The target is a TonB C-terminal domain-containing protein from Chitinophagaceae.

Target sequence: MKTFLLSILLLGCLSQVSAQNLSVPAEFPGGENAWSHYLDTSFNRQLIISQSTKKDIERFGRTQRVQYSFGIMQDGSIGIITIEGQVSQSIRNEINRVLRTAPKWTPATVNGSPVVYRKKQVSIFTLE

Starting minibinder: DLSLRELNVFLDAKEIDEETGEEKERNFIFTVHFIYDEKKKKILSEKIIYVSVDGKPSSKLTKEQRKALLKYARAILKADLKVEEAERRLQQ

Folding the sequences together gives this model.
């Protein structure tokens, strides 16, 4: 039977024990489903379309998949926003507006203490 | 001054089958949490909290795969930190 091998493995594993930190991610009020709903309903599609030029559509396409990151600060407010790649200015403006007008998040914690949380998000914008 | 940083990573990689020598393309989708010391500019902890291989959720990574994925994720974190610093300076 493999009992002796398991004992040897457990002794080896004990020699490799490392410190652990307990972390809890930040949470939007109402959780992930509420966050998804907030994003789906908060972007002003009419404004994005109205501010889009034919040159914008030719340069960026009718469907723009945008990756962006933002901080959720220790007080639950939104910090620095970074938007990856080239996106139309109308979409960049809307991402900033929607994130900065969000209700306060419950901040992340590490070992019970609030910390800044950095979240990466993808949103898809279809013009027309 | 600690932060919790979540990276969601898409990685297309090639693995070699040790028995046949065949290359196999693999798609990894994984999430890493870093605990980062903003003052010391140092990673205190790194943990893969989710992984999917070829579209299937998986909890089993080889030691070599885990090491390679974390190395790749650390490079992305470093690039993200540079972008954040540049953005901070532009907002001054």
């Amino acid at each position: 039977m493999k009992t002796f091998l398991l004992s040897i493995l457990l002794l080896g594993c004990l020699s490799q024990v490392s410190a652990q930190n307990l972390s809890v991610p930040a949470e939007f009020p109402g959780g992930e489903n509420a966050w998804s709903h907030y994003l789906d309903t908060s972007f002003n599609r009419q404004l994005i379309i109205s501010q889009s030029t034919k040159k914008d559509i030719e340069r960026f396409g009718r469907t723009q998949r945008v990756q962006y990151s933002f901080g959720i600060m220790q007080d639950g407010s939104i910090g620095i926003i970074t938007i990856e790649g080239q996106v139309s200015q109308s979409i960049r403006n809307e991402i900033n507006r929607v994130l900065r007008t969000a209700p306060k998040w419950t901040p992340a914690t590490v070992n019970g203490s609030p910390v800044v949380y950095r979240k990466k998000q993808v949103s898809i914008f279809t013009l027309e | 001054d600690l932060s919790l940083r979540e990276l969601n990573v898409f990685l297309d990689a090639k693995e070699i089958d040790e028995e046949t020598g065949e290359e196999k393309e693999r798609n990894f989708i994984f999430t890493v949490h870093f605990i980062y010391d903003e003052k010391k500019k140092k990673i205190l902890s790194e943990k893969i909290i989710y992984v999917s291989v070829d579209g299937k959720p998986s909890s089993k990574l080889t030691k070599e795969q885990r090491k390679a994925l974390l190395k790749y994720a650390r490079a992305i974190l470093k690039a993200d930190l540079k972008v954040e610093e540049a953005e901070r300076r532009l907002q001054q």

All structures here were predicted, and every verdict on binding came from computing on those structures rather than from measurement.

## Mutant 1: positions 12 and 56

We begin with two swaps in the binder, aspartate 12 to threonine in the first strand and lysine 56 to glutamate in a loop. Neither original residue had a steady contact with the target.

The mutant's predicted binding paralleled that of the starting design. The binder shifted on the target, but the new side chains made no lasting contact either, which probably explains why changing their charges mattered so little. Neither swap was kept.

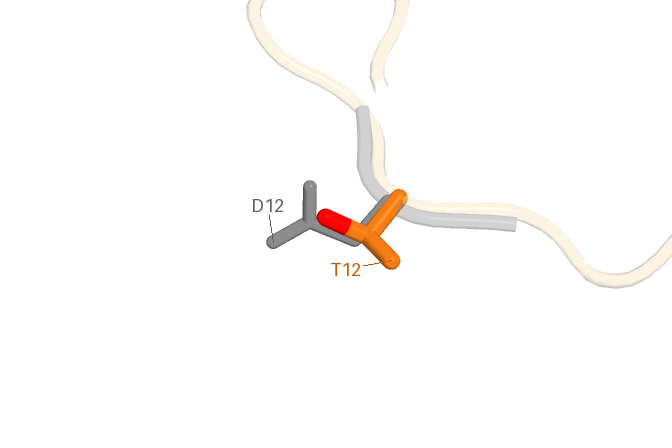
Aspartate 12 to threonine, with the old binder laid onto the new pose, the old side chain gray and the new one orange; target residues, blue in these close-ups, are too distant to appear. These views use one predicted model apiece and draw its polar contacts as dashes; only those that persist from model to model count as bonds in the text.

## Mutant 2: positions 5, 35 and 87

Next came arginine 5 to lysine, isoleucine 35 to aspartate and glutamate 87 to serine. Arg5, in the first strand, lay against the target's Arg118 despite their shared positive charge. Ile35, in the second strand, touched the target's Asn21 and Val110, and Glu87, on the helix, rested on its Ile80 and Thr82.

This mutant showed poorer predicted binding, and the model could not place it with confidence. Lysine retained the positive charge, aspartate brought a charge to a partly greasy site, and serine shortened a packing side chain. Any of these might have contributed, and the starting design stayed.

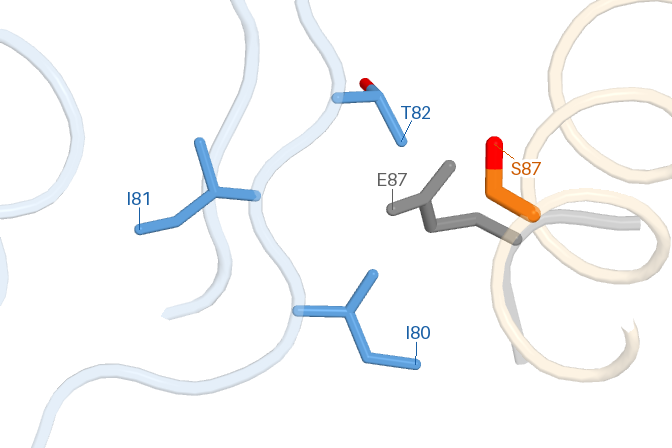
Glutamate 87 to serine, laid onto the earlier pose beside the target's Ile80, Ile81 and Thr82.

## Mutant 3: position 5

Here there was one swap, arginine 5 to histidine, at the binder residue that pressed its positive charge close to the target's Arg118.

The computed verdict was a large improvement over the starting design. His5 still lay against Arg118, but histidine is mostly uncharged at neutral pH, so it likely preserved the packing while relieving the repulsion. The pose shifted as well. The binder's Leu2 reached the target's Val110, while its Glu6 settled against Lys119 and formed a backbone hydrogen bond with Lys120. This became the best design so far.

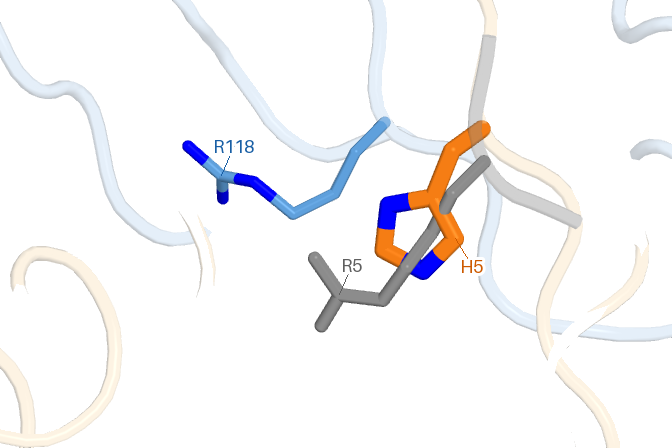
Arginine 5 to histidine, next to the target's Arg118.

## Mutant 4: positions 7 and 91

On that background, leucine 7 went to tryptophan and glutamine 91 to phenylalanine. Leu7, in the first strand, leaned on the target's Lys120, while Gln91, at the end of the helix, only grazed its Ile80.

In the prediction, this mutant badly underperformed the best design so far, and no reliable pose emerged. Both swaps added bulky rings, so crowding is a plausible cause, though we cannot say at which site. Both were dropped.

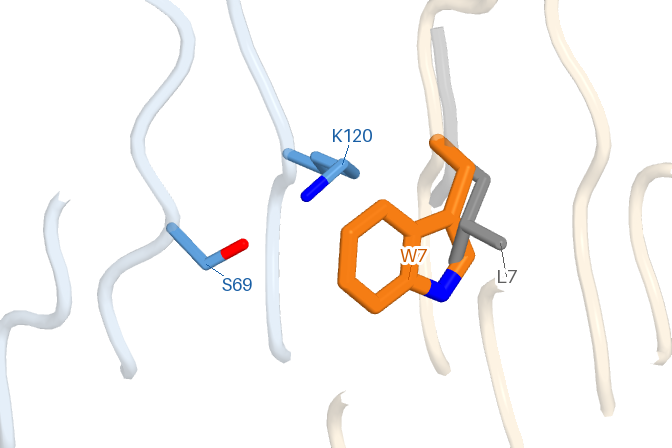
Leucine 7 to tryptophan, laid onto the earlier pose near the target's Ser69 and Lys120.

## Mutant 5: positions 7 and 84

Now take leucine 7 to glutamine together with glutamate 84 to isoleucine. Leu7 touched the target's Lys120, and the binder's Glu84, on the helix, both lay against the target's Arg118 and formed a salt bridge with it.

The pair gave better predicted binding. Gln7 hydrogen-bonded to Lys120, and Ile84 kept the packing on Arg118 without the salt bridge. That came at some cost: the binder's Glu6 lost its contact with Lys119, and Glu6 and Asn8 lost their backbone bonds to Lys120.

An exposed salt bridge competes with water, and arginine offers a flat face and a carbon stem for packing, so the trade at 84 may have been favorable. The new hydrogen bond could equally have been responsible. Both swaps were carried forward.

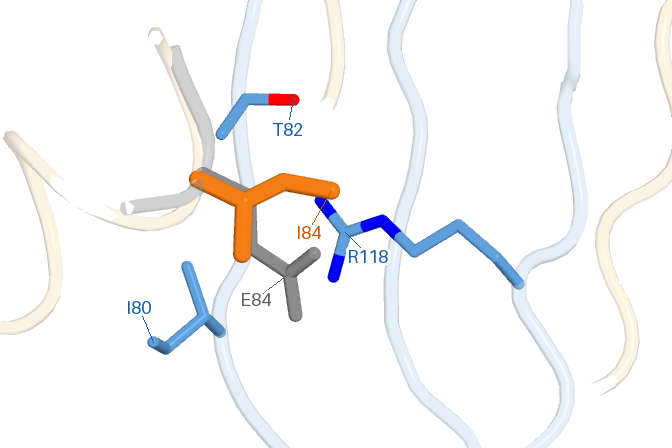
Glutamate 84 to isoleucine, with the target's Ile80, Thr82 and Arg118.

## Mutant 6: positions 4, 27 and 67

This mutant combined leucine 4 to isoleucine, asparagine 27 to aspartate and lysine 67 to glutamate. Leu4 touched the target's Ser23 and Tyr117, and its backbone paired with Val116 and Arg118. Asn27 in the second strand and Lys67 on the helix had no regular partners on the target.

Binding was computed to improve on the best design so far. In a shifted pose, Ile4 kept the backbone pairing and nestled among the target's Val110, Val115 and Tyr117. The binder's Glu6 regained Lys119 and hydrogen-bonded to the backbone of Lys120, and its His33 hydrogen-bonded to Tyr117.

Isoleucine favors strands and suits such a hydrophobic patch. Still, although Asp27 and Glu67 stayed out of contact, they made the binder more negative, which might help near a positively charged target strand. Credit cannot be divided, and all three were kept.

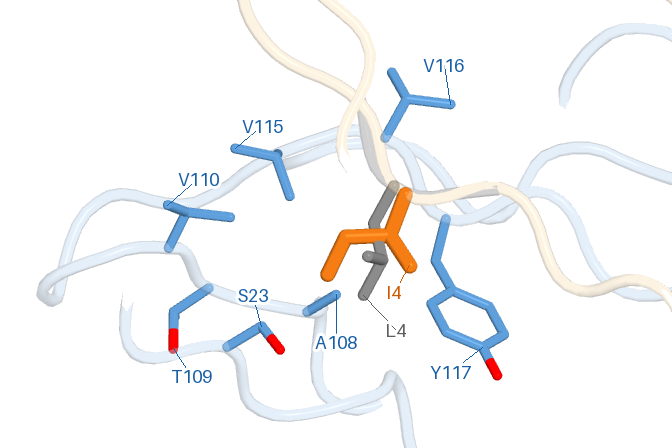
Leucine 4 to isoleucine, among target residues including Val110, Val115 and Tyr117.

## Mutant 7: positions 4, 80 and 84

The swaps here were isoleucine 4 to glutamate, aspartate 80 to histidine and isoleucine 84 to threonine. Ile4 filled the hydrophobic patch, and Ile84 rested on the target's Arg118. Asp80, on the binder's helix, formed a salt bridge with the target's Lys120 while sitting near the like charge of the target's Glu84.

Predicted binding fell far short of the best design so far, with no dependable placement. A charge among the valines, a missing salt bridge and a smaller side chain at 84 were all possible culprits. None was retained.

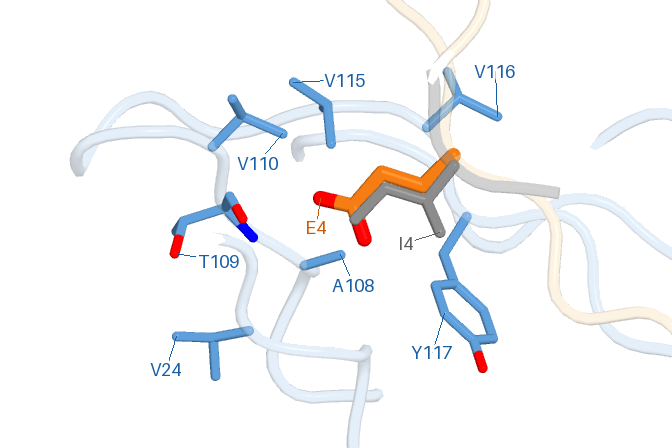
Isoleucine 4 to glutamate, laid onto the earlier pose near the target's Val110, Val115 and Tyr117.

## Mutant 8: positions 5 and 84

Histidine 5 to phenylalanine came with isoleucine 84 to glutamate. Both outgoing binder residues lay against the target's Arg118.

The mutant showed much poorer binding in the model. Phe5 still touched Arg118, and the binder's Glu84 and Glu38 both formed salt bridges with it. But the pose moved, Glu6 lost its hold on the target's Lys119 and Lys120, and Gln7 lost its bond to Lys120. Extra salt bridges apparently did not make up for a loosened strand. Which swap caused the movement was unclear, and both were discarded.

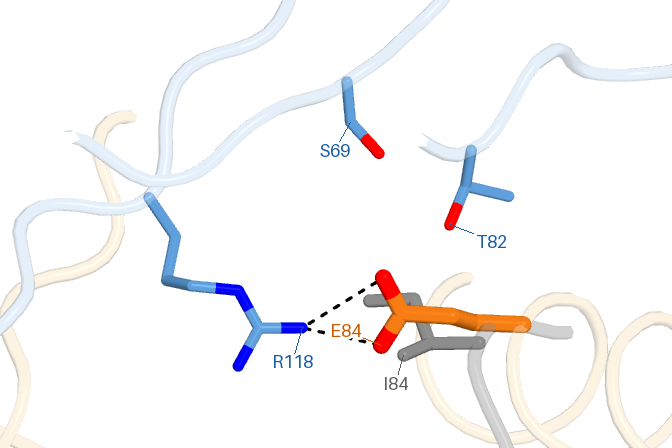
Isoleucine 84 to glutamate, with the old binder laid onto the new pose near the target's Ser69, Thr82 and Arg118.

## Mutant 9: positions 7 and 87

Consider glutamine 7 to lysine and glutamate 87 to lysine. Gln7 hydrogen-bonded to the target's Lys120, and Glu87 touched its Ile80.

The prediction was for greatly weakened binding, and the complex had no trustworthy arrangement. Lys7 would have faced another lysine, and together the swaps added positive charge opposite a target surface carrying Arg118, Lys119 and Lys120. Repulsion is a reasonable guess. The best design so far stood.

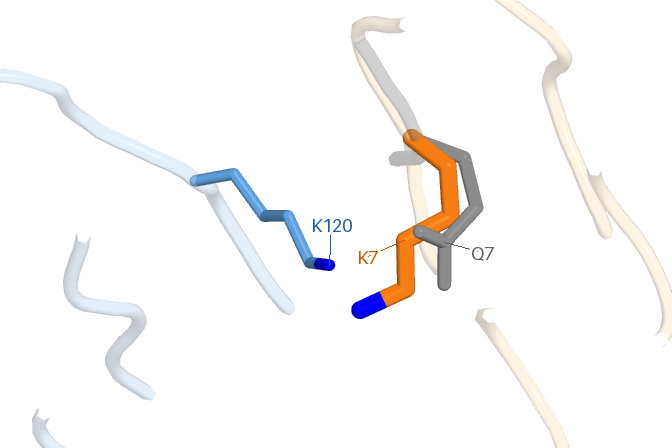
Glutamine 7 to lysine, laid onto the earlier pose beside the target's Lys120.

## Mutant 10: positions 3, 4 and 87

This one carried serine 3 to methionine, isoleucine 4 to methionine and glutamate 87 to glutamine. Ser3 touched the target's Val116, Ile4 its Val110, Val115 and Tyr117, and Glu87 its Ile80.

The mutant was predicted to underperform the best design so far. Met3 stayed on Val116, and Gln87 added hydrogen bonds to the target's Thr82 and the backbone of Ile81. Met4 kept its backbone pairing and Tyr117, but traded the valines for Ser23 and Pro25. As the pose shifted, the binder's Glu6 lost its bond to Lys120 and its Val83 left Thr82. Those losses may have outweighed the new bonds, and the swaps were set aside.

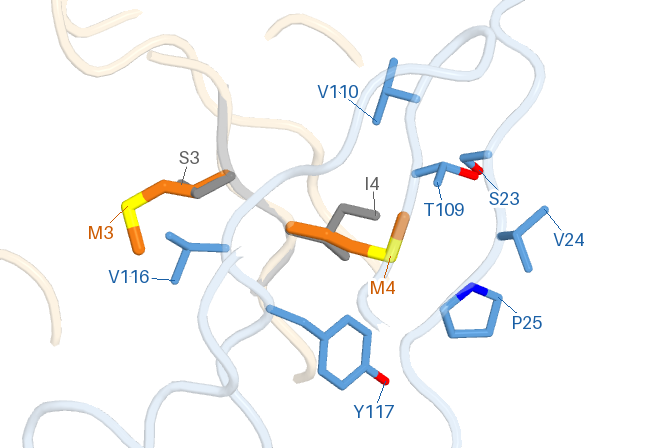
Isoleucine 4 to methionine and serine 3 to methionine, with target residues including Ser23, Pro25, Val116 and Tyr117.

## Mutant 11: position 84

Isoleucine 84 to alanine was made alone, at the helix position that rested on the target's Arg118.

Predicted binding was far poorer. Ala84 made no steady contact, and in the altered pose the binder's Val83 and Arg88 came away from the target's Thr82 and Ile80. Glu6 also lost its bond to Lys120, although Gln7 and Asn8 picked up contacts there. Because this swap stood alone, it tells us that the side chain at 84 mattered, probably by seating the helix on the target. Isoleucine stayed.

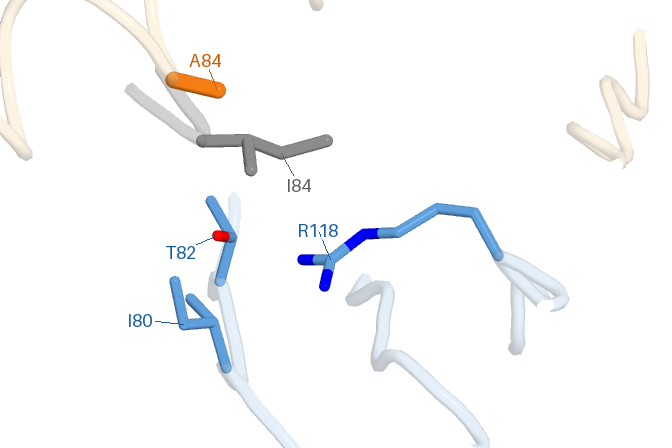
Isoleucine 84 to alanine, near the target's Ile80, Thr82 and Arg118.

## Mutant 12: positions 6 and 91

Then came glutamate 6 to alanine and glutamine 91 to asparagine. Glu6 lay against the target's Tyr117 and Lys119, hydrogen-bonding to the first and forming a salt bridge with the second, and it also bonded to the backbone of Arg118 and Lys120. Gln91 just brushed the target's Ile80.

The computed call was a steep decline from the best design so far, without a credible pose. Alanine can pair through its backbone but cannot replace a carboxylate's interactions. That makes position 6 the likelier cause, though it was not tested alone. Neither swap survived.

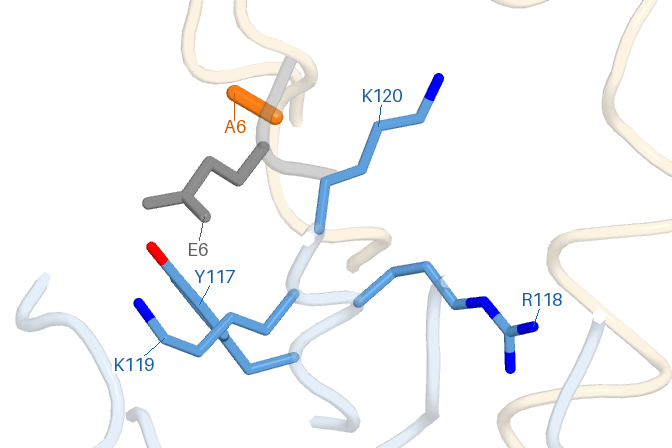
Glutamate 6 to alanine, laid onto the earlier pose along the target's Tyr117, Arg118, Lys119 and Lys120.

## Mutant 13: positions 35 and 80

Isoleucine 35 to glutamate was paired with aspartate 80 to tyrosine. Ile35 touched the target's Asn21 and Val110, while Asp80 bridged to its Lys120, close to the target's Glu84.

The modelled binding trailed the best design so far by a wide margin, and the binder's placement was uncertain. Tyrosine removed the like-charge pairing, but also gave up the salt bridge and added bulk, while glutamate put a charge beside a valine. Either could have hurt, and both were left behind.

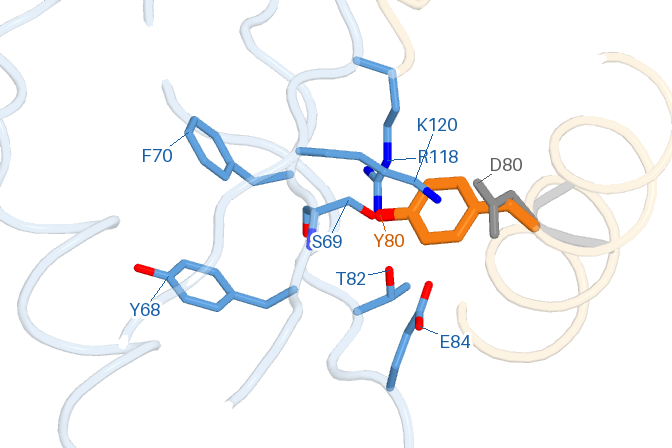
Aspartate 80 to tyrosine, laid onto the earlier pose with target residues including Thr82, Glu84, Arg118 and Lys120.

## Mutant 14: positions 4, 8 and 87

Here we had isoleucine 4 to aspartate, asparagine 8 to tryptophan and glutamate 87 to isoleucine. Ile4 sat against the target's Val110, Val115 and Tyr117, Asn8 skimmed its Lys120, and Glu87 met its Ile80.

This mutant showed far poorer predicted binding and could not be docked convincingly. As with glutamate earlier, an acid at position 4 would be costly to bury in a hydrophobic patch, but the other swaps may have contributed. None was carried forward.

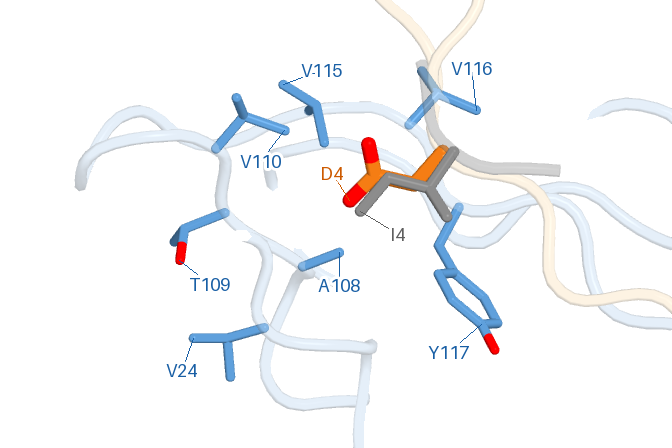
Isoleucine 4 to aspartate, laid onto the earlier pose near the target's Val110, Val115 and Tyr117.

## Mutant 15: positions 3, 4 and 91

Serine 3 went to threonine, isoleucine 4 to valine and glutamine 91 to leucine. Ser3 touched the target's Val116, Ile4 occupied the hydrophobic patch, and Gln91 was at the fringe of the target's Ile80.

Predicted binding was essentially unchanged from the best design so far. Thr3 and Leu91 touched what their predecessors had. Val4 kept Tyr117 and the backbone pairing but no longer reached the target's valines, while a shift let the binder's Leu2 form a backbone bond with Val116. Threonine and valine both suit strands, and the extended pairing may have offset the lost packing. The swaps were not adopted.

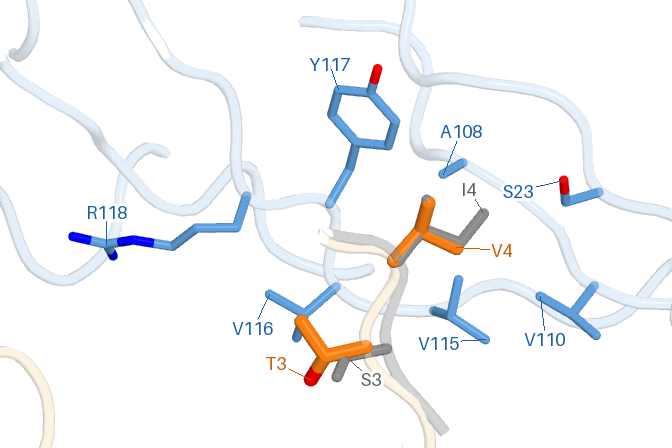
Isoleucine 4 to valine and serine 3 to threonine, with target residues including Val110, Val115, Val116 and Tyr117.

## Mutant 16: position 84

Isoleucine 84 to methionine changed only the binder's helix residue lying against the target's Arg118.

The mutant underperformed the best design so far in the prediction. Met84 still touched Arg118, but the pose shifted, and the binder's Val83 and Glu87 lost the target's Thr82 and Ile80. A long, flexible side chain seemingly positioned the helix less well than a compact, branched one, though the penalty was smaller than with alanine. Isoleucine was retained.

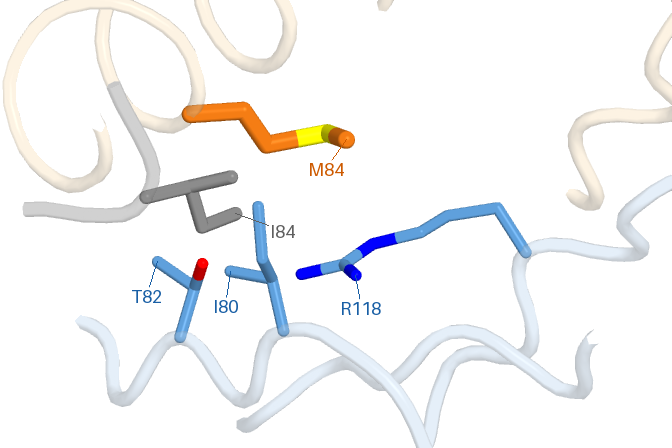
Isoleucine 84 to methionine, beside the target's Ile80, Thr82 and Arg118.

## The final design and what the target wants

The best design overall was mutant 6, which had a confidently modelled interface and was predicted to bind far better than the start. It carried arginine 5 to histidine, leucine 7 to glutamine, glutamate 84 to isoleucine, leucine 4 to isoleucine, asparagine 27 to aspartate and lysine 67 to glutamate.

Final sequence: DLSIHEQNVFLDAKEIDEETGEEKERDFIFTVHFIYDEKKKKILSEKIIYVSVDGKPSSKLTKEQREALLKYARAILKADLKVIEAERRLQQ

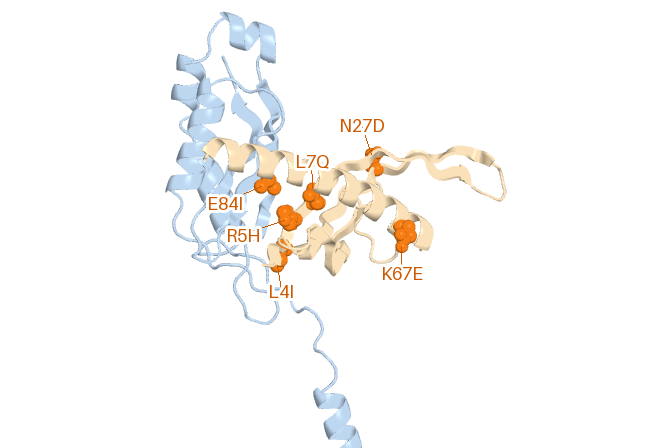
The whole final complex, with the target pale blue, the binder pale orange and the side chains that differ from the start as orange spheres.

So what did the predictions favor? First, a binder strand paired with the target's backbone from Val116 onward. They favored a branched hydrophobic residue at binder position 4, isoleucine or perhaps valine, facing Tyr117 and the nearby valines. Next along that strand, they favored histidine at 5 against Arg118, glutamate at 6 for Tyr117 and Lys119, and glutamine at 7 for Lys120. On the second strand, His33 bonded to Tyr117 and Ile35 covered Val110.

Second, they favored a well-seated helix, with isoleucine at 84 on Arg118, Asp80 bridging to Lys120, and Val83, Glu87 and Arg88 lying across the target's Thr82 and Ile80.

The clearest things to avoid, from single swaps, were arginine at 5 and a small or flexible side chain at 84. Combined swaps also argued, less directly, against acids at 4 or 35, lysines at 7 and 87, large rings at 7 or 80, and removing the acid at 6. Above all, the predictions favored keeping strand and helix in place together over gaining a salt bridge or hydrogen bond at the expense of that fit.